Nanobody mutations against the small ubiquitin-related modifier

The site on the small ubiquitin-related modifier (SUMO) posed a mixed chemical problem. Greasy side chains lay between a strand and a helix, ringed by lysines, an arginine and a glutamate, so a binder had to cover nonpolar surface while accommodating the charges around it. All structures and binding changes described here were computed predictions, and none was measured.

Target sequence: MSEEKPKEGVKTENDHINLKVAGQDGSVVQFKIKRHTPLSKLMKAYCERQGLSIRQIRFRFDGQPINETDTPAQLEMEDEDTIDVFQQQTGGNILKGVVFSF

Starting nanobody: DVQLQESGGGSVQAGGSLTLSCTASGLTFGLYLMGWYRQAPGKERELIATINNGGRTTYKDSVQGRFIITRDNTGDNTKSTVTLQMNRLKPEDTAVYYCNTLNLYTVEETWGQGTRVTVSS

In silico complex, binder last:
């Protein structure tokens, strides 16, 4: 009886949430941000930590692209949610590589 | 909260040198990227150099080889001093220079008030 209900049933006011950013290489980077912080700031900090260009990657939450002005509150993110990072697919130039001879 | 105190700005002849300093206090546990931005009249503010807790640096191409960013942390990591040594200054380096901190975990940013650098030809 006491076990089946013992979550903190009362949600306390929570200014911050912990978010994970998962790369395709299996890396995970953690952030603790306010729920009203624009996620563009998180994306910039991620790029700084990883040595990546923001133009080379995309960020998604629940399969949806994250827009520059989105906040965790607006996307209804919860504590310990994961943001996924993907390589940006660009037109033609990347696909036309130099053929290596052996 | 993080507090920034900048110093070292002023006027110099082209070819001269200046050293800017920024002391950040009130740092909490975590990783901070520190850096310098500048804003020339009528231009957008631009990032010119960064340095992380481990001493790794980045530079904008236009200052690479002339500017040197360094960082000194206190033993308890509640303060850091970042310097920007600016050598072989050109009139196009004239701008207001801003110190910036970014907490790489919380993404909180703090900006200095800016220090003016004027390079005369």
């Amino acid at each position: 009886m006491s076990e089946e209900k013992p979550k903190e049933g009362v949600k306390t006011e929570n200014d911050h949430i912990n978010l994970k950013v998962a790369g395709q290489d299996g890396s995970v980077v953690q952030f603790k941000i306010k729920r009203h912080t624009p996620l563009s700031k998180l994306m910039k900090a991620y790029c700084e930590r990883q040595g990546l260009s923001i133009r080379q990657i995309r960020f998604r939450f629940d399969g949806q692209p994250i827009n520059e002005t989105d906040t965790p509150a607006q996307l209804e993110m919860e504590d310990e949610d994961t943001i996924d990072v993907f390589q940006q697919q660009t037109g033609g130039n990347i696909l036309k590589g130099v053929v290596f001879s052996f | 909260d993080v507090q920034l105190q900048e110093s070292g700005g002023g006027s110099v002849q082209a070819g001269g040198s200046l050293t800017l300093s920024c002391t950040a206090s009130g740092l909490t546990f975590g990783l901070y990227l520190m850096g310098w931005y500048r804003q020339a009249p009528g231009k957008e503010r631009e990032l010119i150099a960064t340095i992380n807790n481990g001493g790794r640096t980045t530079y904008k191409d236009s200052v690479q080889g002339r500017f040197i960013i360094t960082r000194d942390n206190t033993g308890d990591n509640t303060k850091s001093t970042v310097t920007l040594q600016m050598n072989r200054l050109k009139p196009e380096d004239t701008a207001v220079y801003y110190c910036n901190t970014l907490n790489l975990y919380t993404v909180e940013e703090t900006w200095g008030q800016g220090t003016r650098v004027t390079v005369s030809s």

Residues were numbered sequentially along each chain, with no antibody numbering scheme. Each design was made from the baseline, meaning the best design up to that point, and compared with it.

The first design carried E108->P in CDR3, where the glutamate only grazed target K34. The read on this mutation was a large loss in predicted affinity, and it was dropped. The variant could not be placed reliably on the target. So faint a contact hardly explained the loss, but proline removes a backbone NH and restricts the chain, which may have distorted the loop.

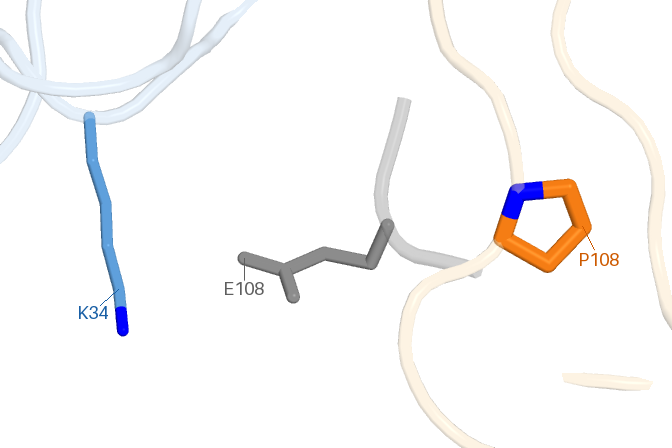
E108->P is overlaid on the baseline pose near target K34, with the old side chain gray, the new one orange and target residues blue. These views use one predicted model apiece and draw its polar contacts as dashes; some don't hold up in repeat predictions, and the text doesn't count them.

L104->F changed a CDR3 leucine that lay against A45, E48 and R49 on the target helix. The prediction was that it weakened binding, so leucine stayed. No dependable binding geometry emerged. Phenylalanine is also hydrophobic, but its rigid ring may have fitted this stretch of helix less well.

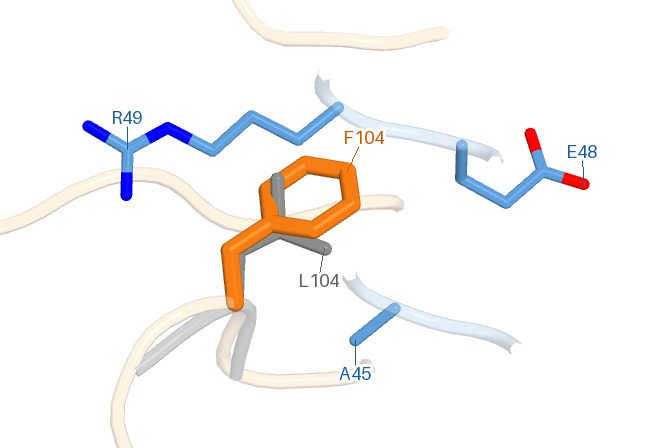
L104->F is shown with target A45, E48 and R49.

L102->Y replaced another CDR3 leucine, which rested on target A45. In short, it was expected to bind better, and it became the baseline. The tyrosine lay against target K41 and K44 and formed a hydrogen bond to the K41 backbone. It probably suited the helix because its ring could cover the nonpolar stems of the lysines while its hydroxyl found a polar partner.

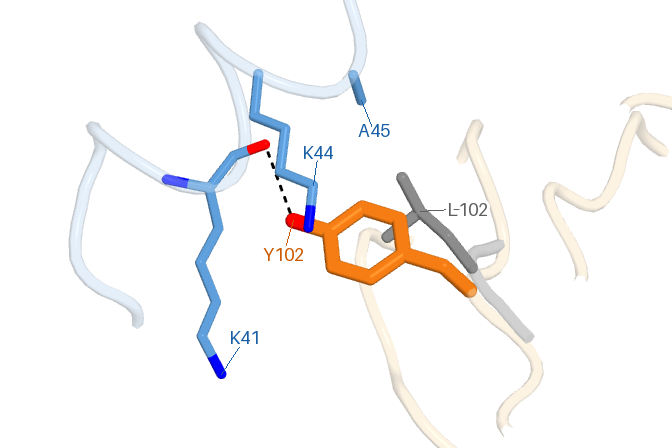
L102->Y is shown with target K41, K44 and A45.

Y105->H altered a CDR3 tyrosine that lay along target Q30, F31 and K32 and made a backbone-to-backbone hydrogen bond with K32. The computed result was a steep drop in affinity, and the baseline stood. The position of the bound variant was uncertain. Histidine could in principle make the same backbone bond, so its smaller, more polar ring was the likelier problem.

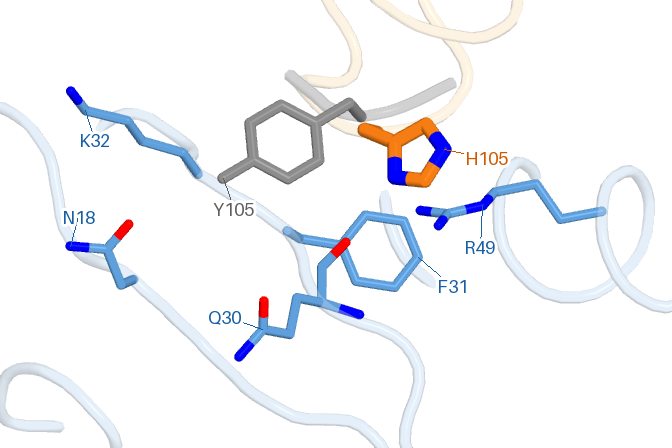
Y105->H is overlaid on the baseline pose beside target Q30, F31, K32 and R49.

V107->Q changed the CDR3 valine nestled against target F31, I33 and K41. It was predicted to weaken binding greatly and was discarded. No trustworthy complex was obtained. Glutamine would have brought an amide into a largely nonpolar groove, probably without partners to replace the water it shed.

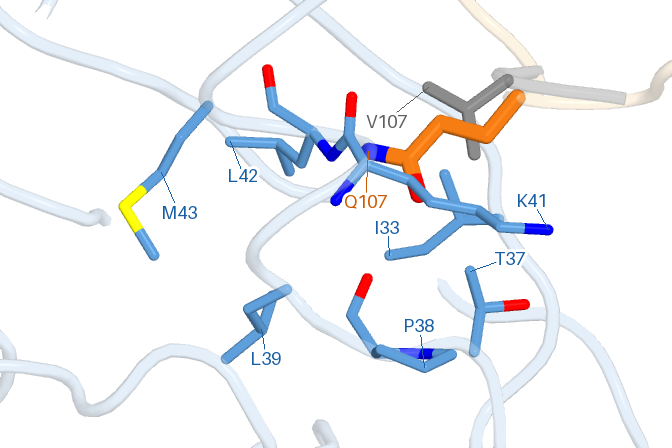
V107->Q is overlaid on the baseline pose among target I33, K41 and L42.

The next design paired N52->Y in CDR2 with L104->D. Binder N52 had been hydrogen-bonded to target E48, while L104 covered target A45, E48 and R49 and bonded to R49 through its backbone. The short version was much worse predicted binding, and neither mutation was kept. The binding mode was unresolved. Aspartate might have repelled E48 and tyrosine might have crowded it, but the two effects could not be separated.

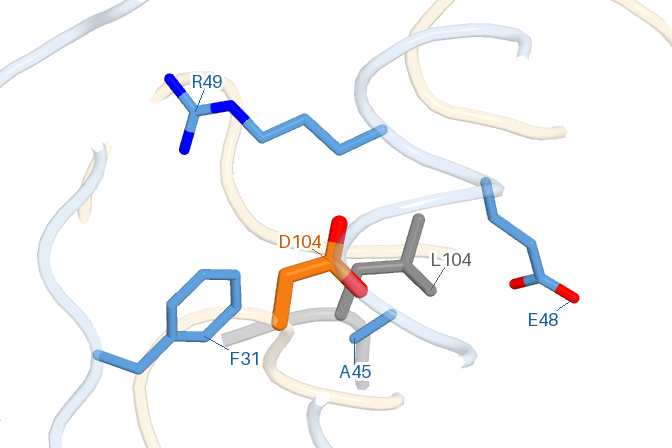
L104->D is shown with target F31, A45, E48 and R49.

T106->Q was combined with V107->Q in CDR3. The threonine only brushed target K32 and I33, and the valine sat against target F31, I33 and K41. The read was a large loss in modelled affinity, and the pair was dropped. The variant found no convincing position. V107->Q had been very damaging alone, so little could be learned about glutamine at 106.

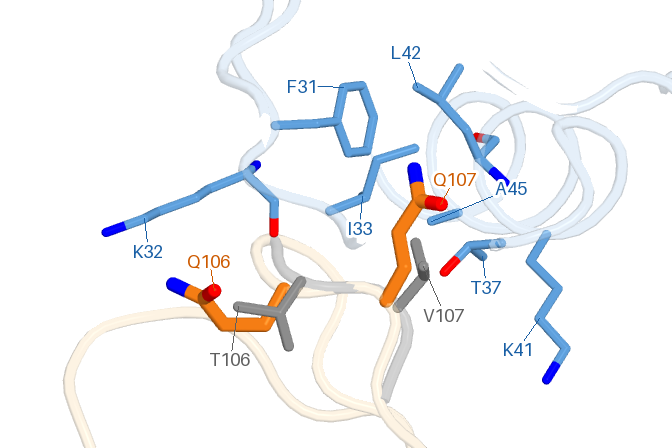
T106->Q and V107->Q are overlaid on the baseline pose near target F31, K32, I33 and K41.

L33->R in CDR1 came with R56->L in CDR2. Both original residues met target E48, the leucine through packing and the arginine through a salt bridge. Together the mutations were expected to weaken binding severely, and the baseline was retained. No reliable arrangement was found. Swapping the charged and greasy side chains preserved net charge, which suggested that their placement mattered, though either mutation could have been responsible.

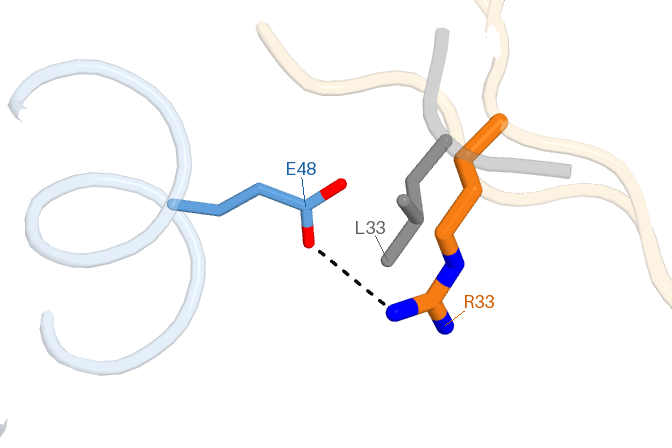
L33->R is shown with target E48.

R56->S and L104->R changed the binder's salt-bridge partner for target E48 and the leucine lying over target A45, E48 and R49. In brief, predicted binding was far worse, and both were set aside. The complex was poorly defined. Serine could not form the salt bridge, and the new arginine risked repulsion from target R49, but neither cause was isolated.

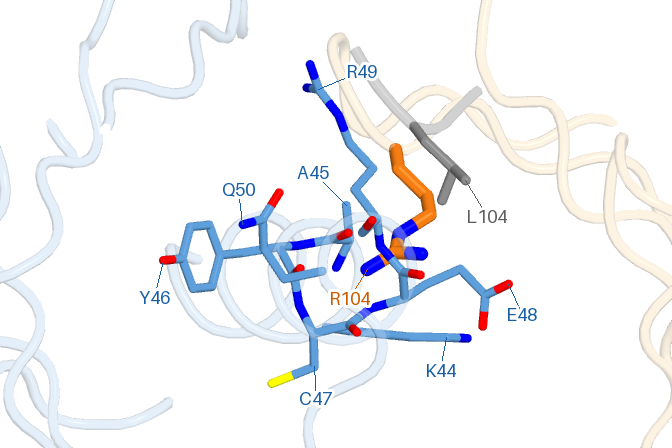
L104->R is overlaid on the baseline pose near target A45, E48 and R49.

N52->S and L104->I were more conservative mutations, at the binder's hydrogen bond to target E48 and its contact with target A45, E48 and R49. The computed change was a large fall in affinity, so neither was carried forward. The variant had no credible placement. Serine may have been too short to reach E48, or isoleucine, which branches closer to the backbone, may have fitted the helix poorly.

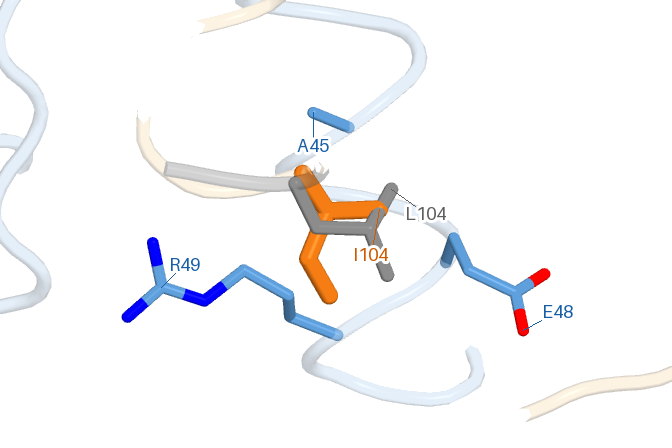
L104->I is overlaid on the baseline pose beside target A45, E48 and R49.

V107->L added one carbon to the binder side chain that touched target F31, I33 and K41. It was predicted to weaken binding, and valine stayed. Leucine kept those contacts and also reached target L42, but binder Y105 lost its packing on target Q30, F31 and K32 and met R49 instead. The larger residue seemed to have displaced its neighbor. Taken with the glutamine result, this suggested that the groove favored something both nonpolar and compact.

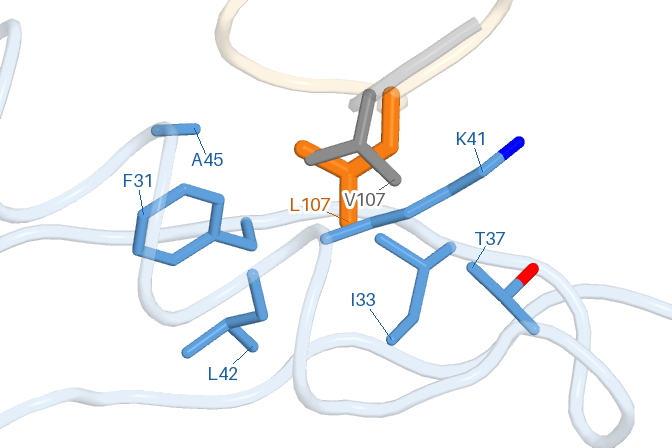
V107->L is shown with target F31, I33, K41 and L42.

N52->R was tried with Y105->H, changing the binder's hydrogen bond to target E48 and the ring along target Q30, F31 and K32. The summary was much poorer predicted binding, and the baseline held. No clear bound structure emerged. Arginine might have paired with E48, but it did not rescue a histidine that had already been costly alone.

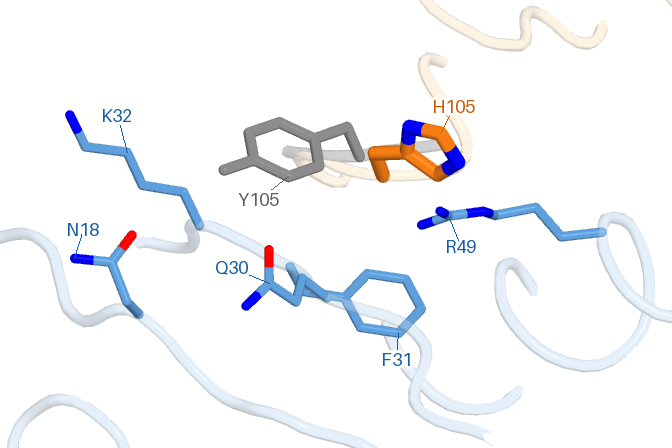
Y105->H is overlaid on the baseline pose near target Q30, F31 and K32.

T106->D replaced the CDR3 threonine that made only glancing contact with target K32 and I33. The read was a heavy loss in computed affinity, and it was rejected. The variant could not be positioned with any certainty, and the old contacts did not explain the loss. Despite the nearby lysine, aspartate may have been a poor fit because it offers little nonpolar surface and tends to disfavor an extended backbone.

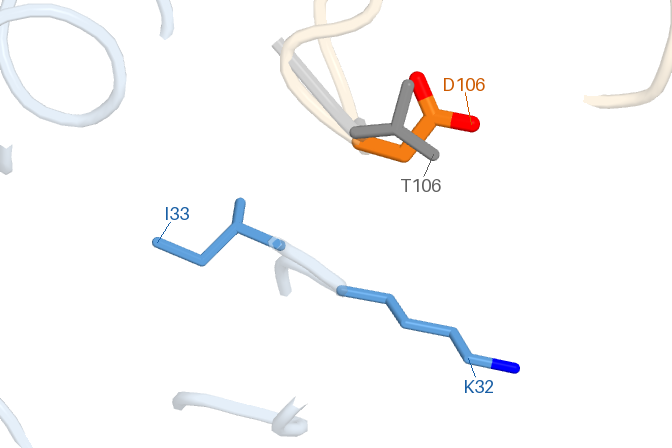
T106->D is overlaid on the baseline pose beside target K32 and I33.

L33->H and Y102->Q changed two binder residues facing the helix. The leucine leaned on target E48, and the tyrosine covered target K41 and K44 and bonded to the K41 backbone. The pair was expected to weaken binding sharply and was not kept. Its mode of binding remained unclear. Both mutations gave up nonpolar surface, a plausible cost that could not be divided between them.

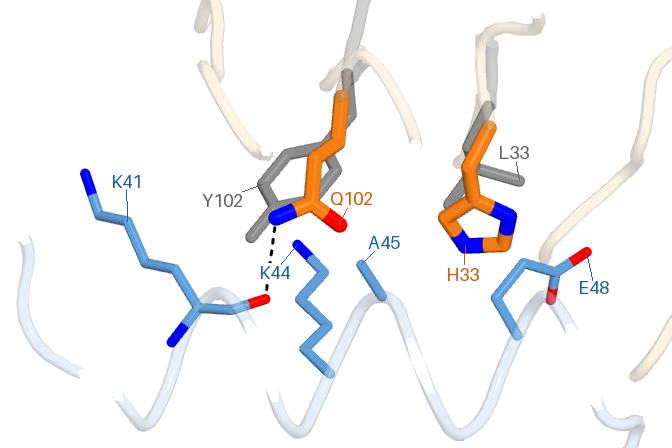
L33->H and Y102->Q are shown with target K41, K44, A45 and E48.

T106->Y returned to the binder threonine at the fringe of target K32 and I33. In short, predicted binding improved, and this design became the baseline. The tyrosine settled against K32, turning a marginal contact into a substantial one. A broad ring along the lysine's hydrocarbon stem probably supplied packing that neither threonine nor aspartate could.

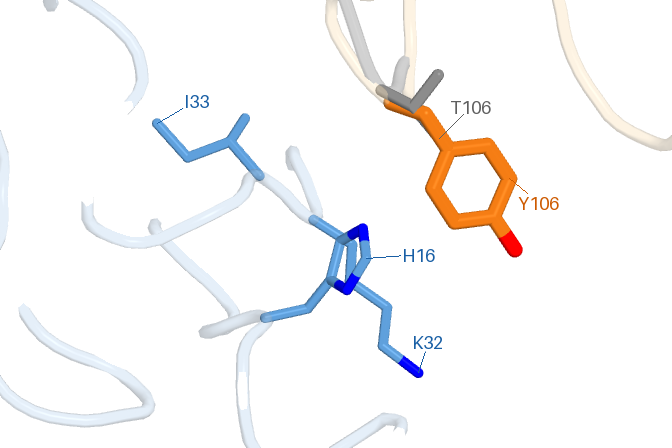
T106->Y is shown with target H16, K32 and I33.

L31->P in CDR1 was paired with T57->P in CDR2. The leucine scarcely reached target R49, and the threonine had no consistent target contact. The modelled result was a gain in affinity, and both mutations entered the baseline. P31 still only skimmed R49 and P57 made no lasting contact, but binder E108 gained a salt bridge with target K11. The prolines may have acted indirectly by stiffening their loops. Their own contacts did not explain the gain, and neither could be credited alone.

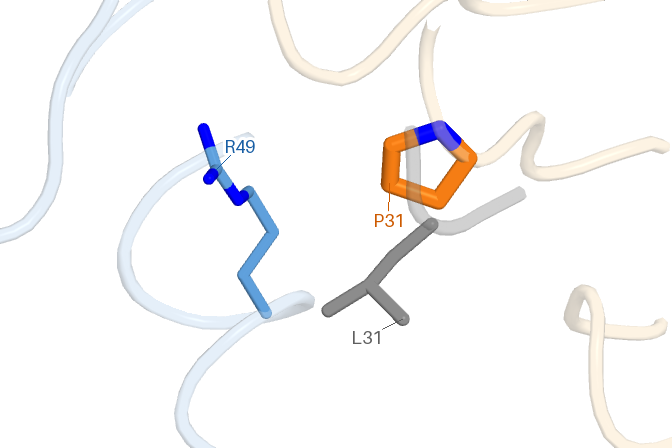
L31->P is shown with target R49.

Y105->R and Y106->D replaced the adjacent CDR3 tyrosines. Y105 lay along target Q30, F31 and K32 with its backbone bonded to K32, while Y106 by then touched both target K11 and K32. They were predicted to weaken binding drastically, and the tyrosines stayed. No well-supported complex was found. Losing both rings probably stripped much of the packing along the strand, consistent with the earlier single mutations, though their shares were unknown.

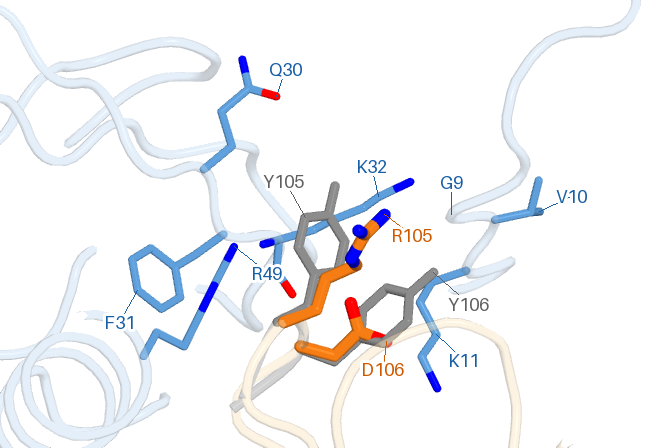
Y105->R and Y106->D are overlaid on the baseline pose near target K11, Q30, F31 and K32.

Y106->S changed only the binder ring resting on target K11 and K32. The short version was worse predicted binding, so tyrosine was retained. Serine made just a faint contact with target K32 and I33, much as threonine had, and the salt bridge from binder E108 to target K11 disappeared. The ring therefore seemed both to provide packing and to help hold K11 near the glutamate.

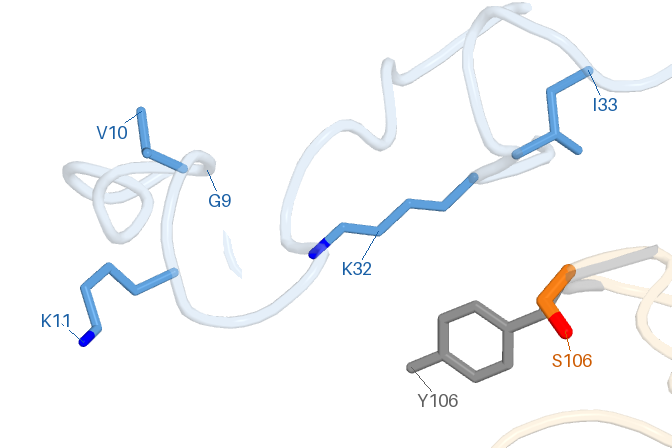
Y106->S is shown with target K11, K32 and I33.

The best design overall carried L31->P, T57->P, L102->Y and T106->Y. It was predicted to bind far better than the starting nanobody, with moderate confidence in the modelled interface.

Final nanobody: DVQLQESGGGSVQAGGSLTLSCTASGLTFGPYLMGWYRQAPGKERELIATINNGGRPTYKDSVQGRFIITRDNTGDNTKSTVTLQMNRLKPEDTAVYYCNTYNLYYVEETWGQGTRVTVSS

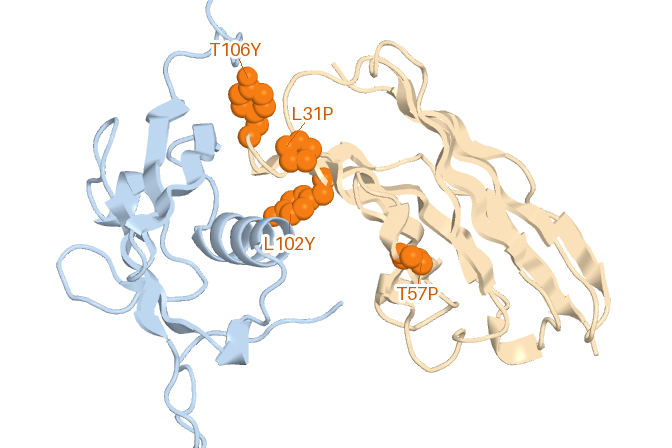
The final complex is shown with the target pale blue, the binder pale orange and the mutated side chains as orange spheres.

The predictions favored a binder whose CDR3 spanned the target's strand and helix. At its center, they favored a compact nonpolar valine at 107 against target F31, I33, K41 and L42, and leucine at 104 over target A45, E48 and R49. Tyrosines were preferred around these: at 102 on the helix with a hydrogen bond to the target K41 backbone, at 105 along the strand with a backbone bond to target K32, and at 106 against target K11 and K32. Binder E108 and E109 formed salt bridges with target K11 and K41 respectively, while binder L33 rested on target E48 and framework L47 on target F102. E109 and L47 were never varied, and L33, N52, R56 and the two favored prolines were tested only in pairs, so their individual importance remained uncertain.

The predictions argued against a larger or polar residue at binder 107, phenylalanine at 104, histidine at 105, aspartate or serine at 106, and proline at 108. Every paired change that disturbed the contacts around target E48 also fared poorly. Overall, they favored preserving the closely fitted nonpolar center and adding aromatic surface against the lysines at its rim.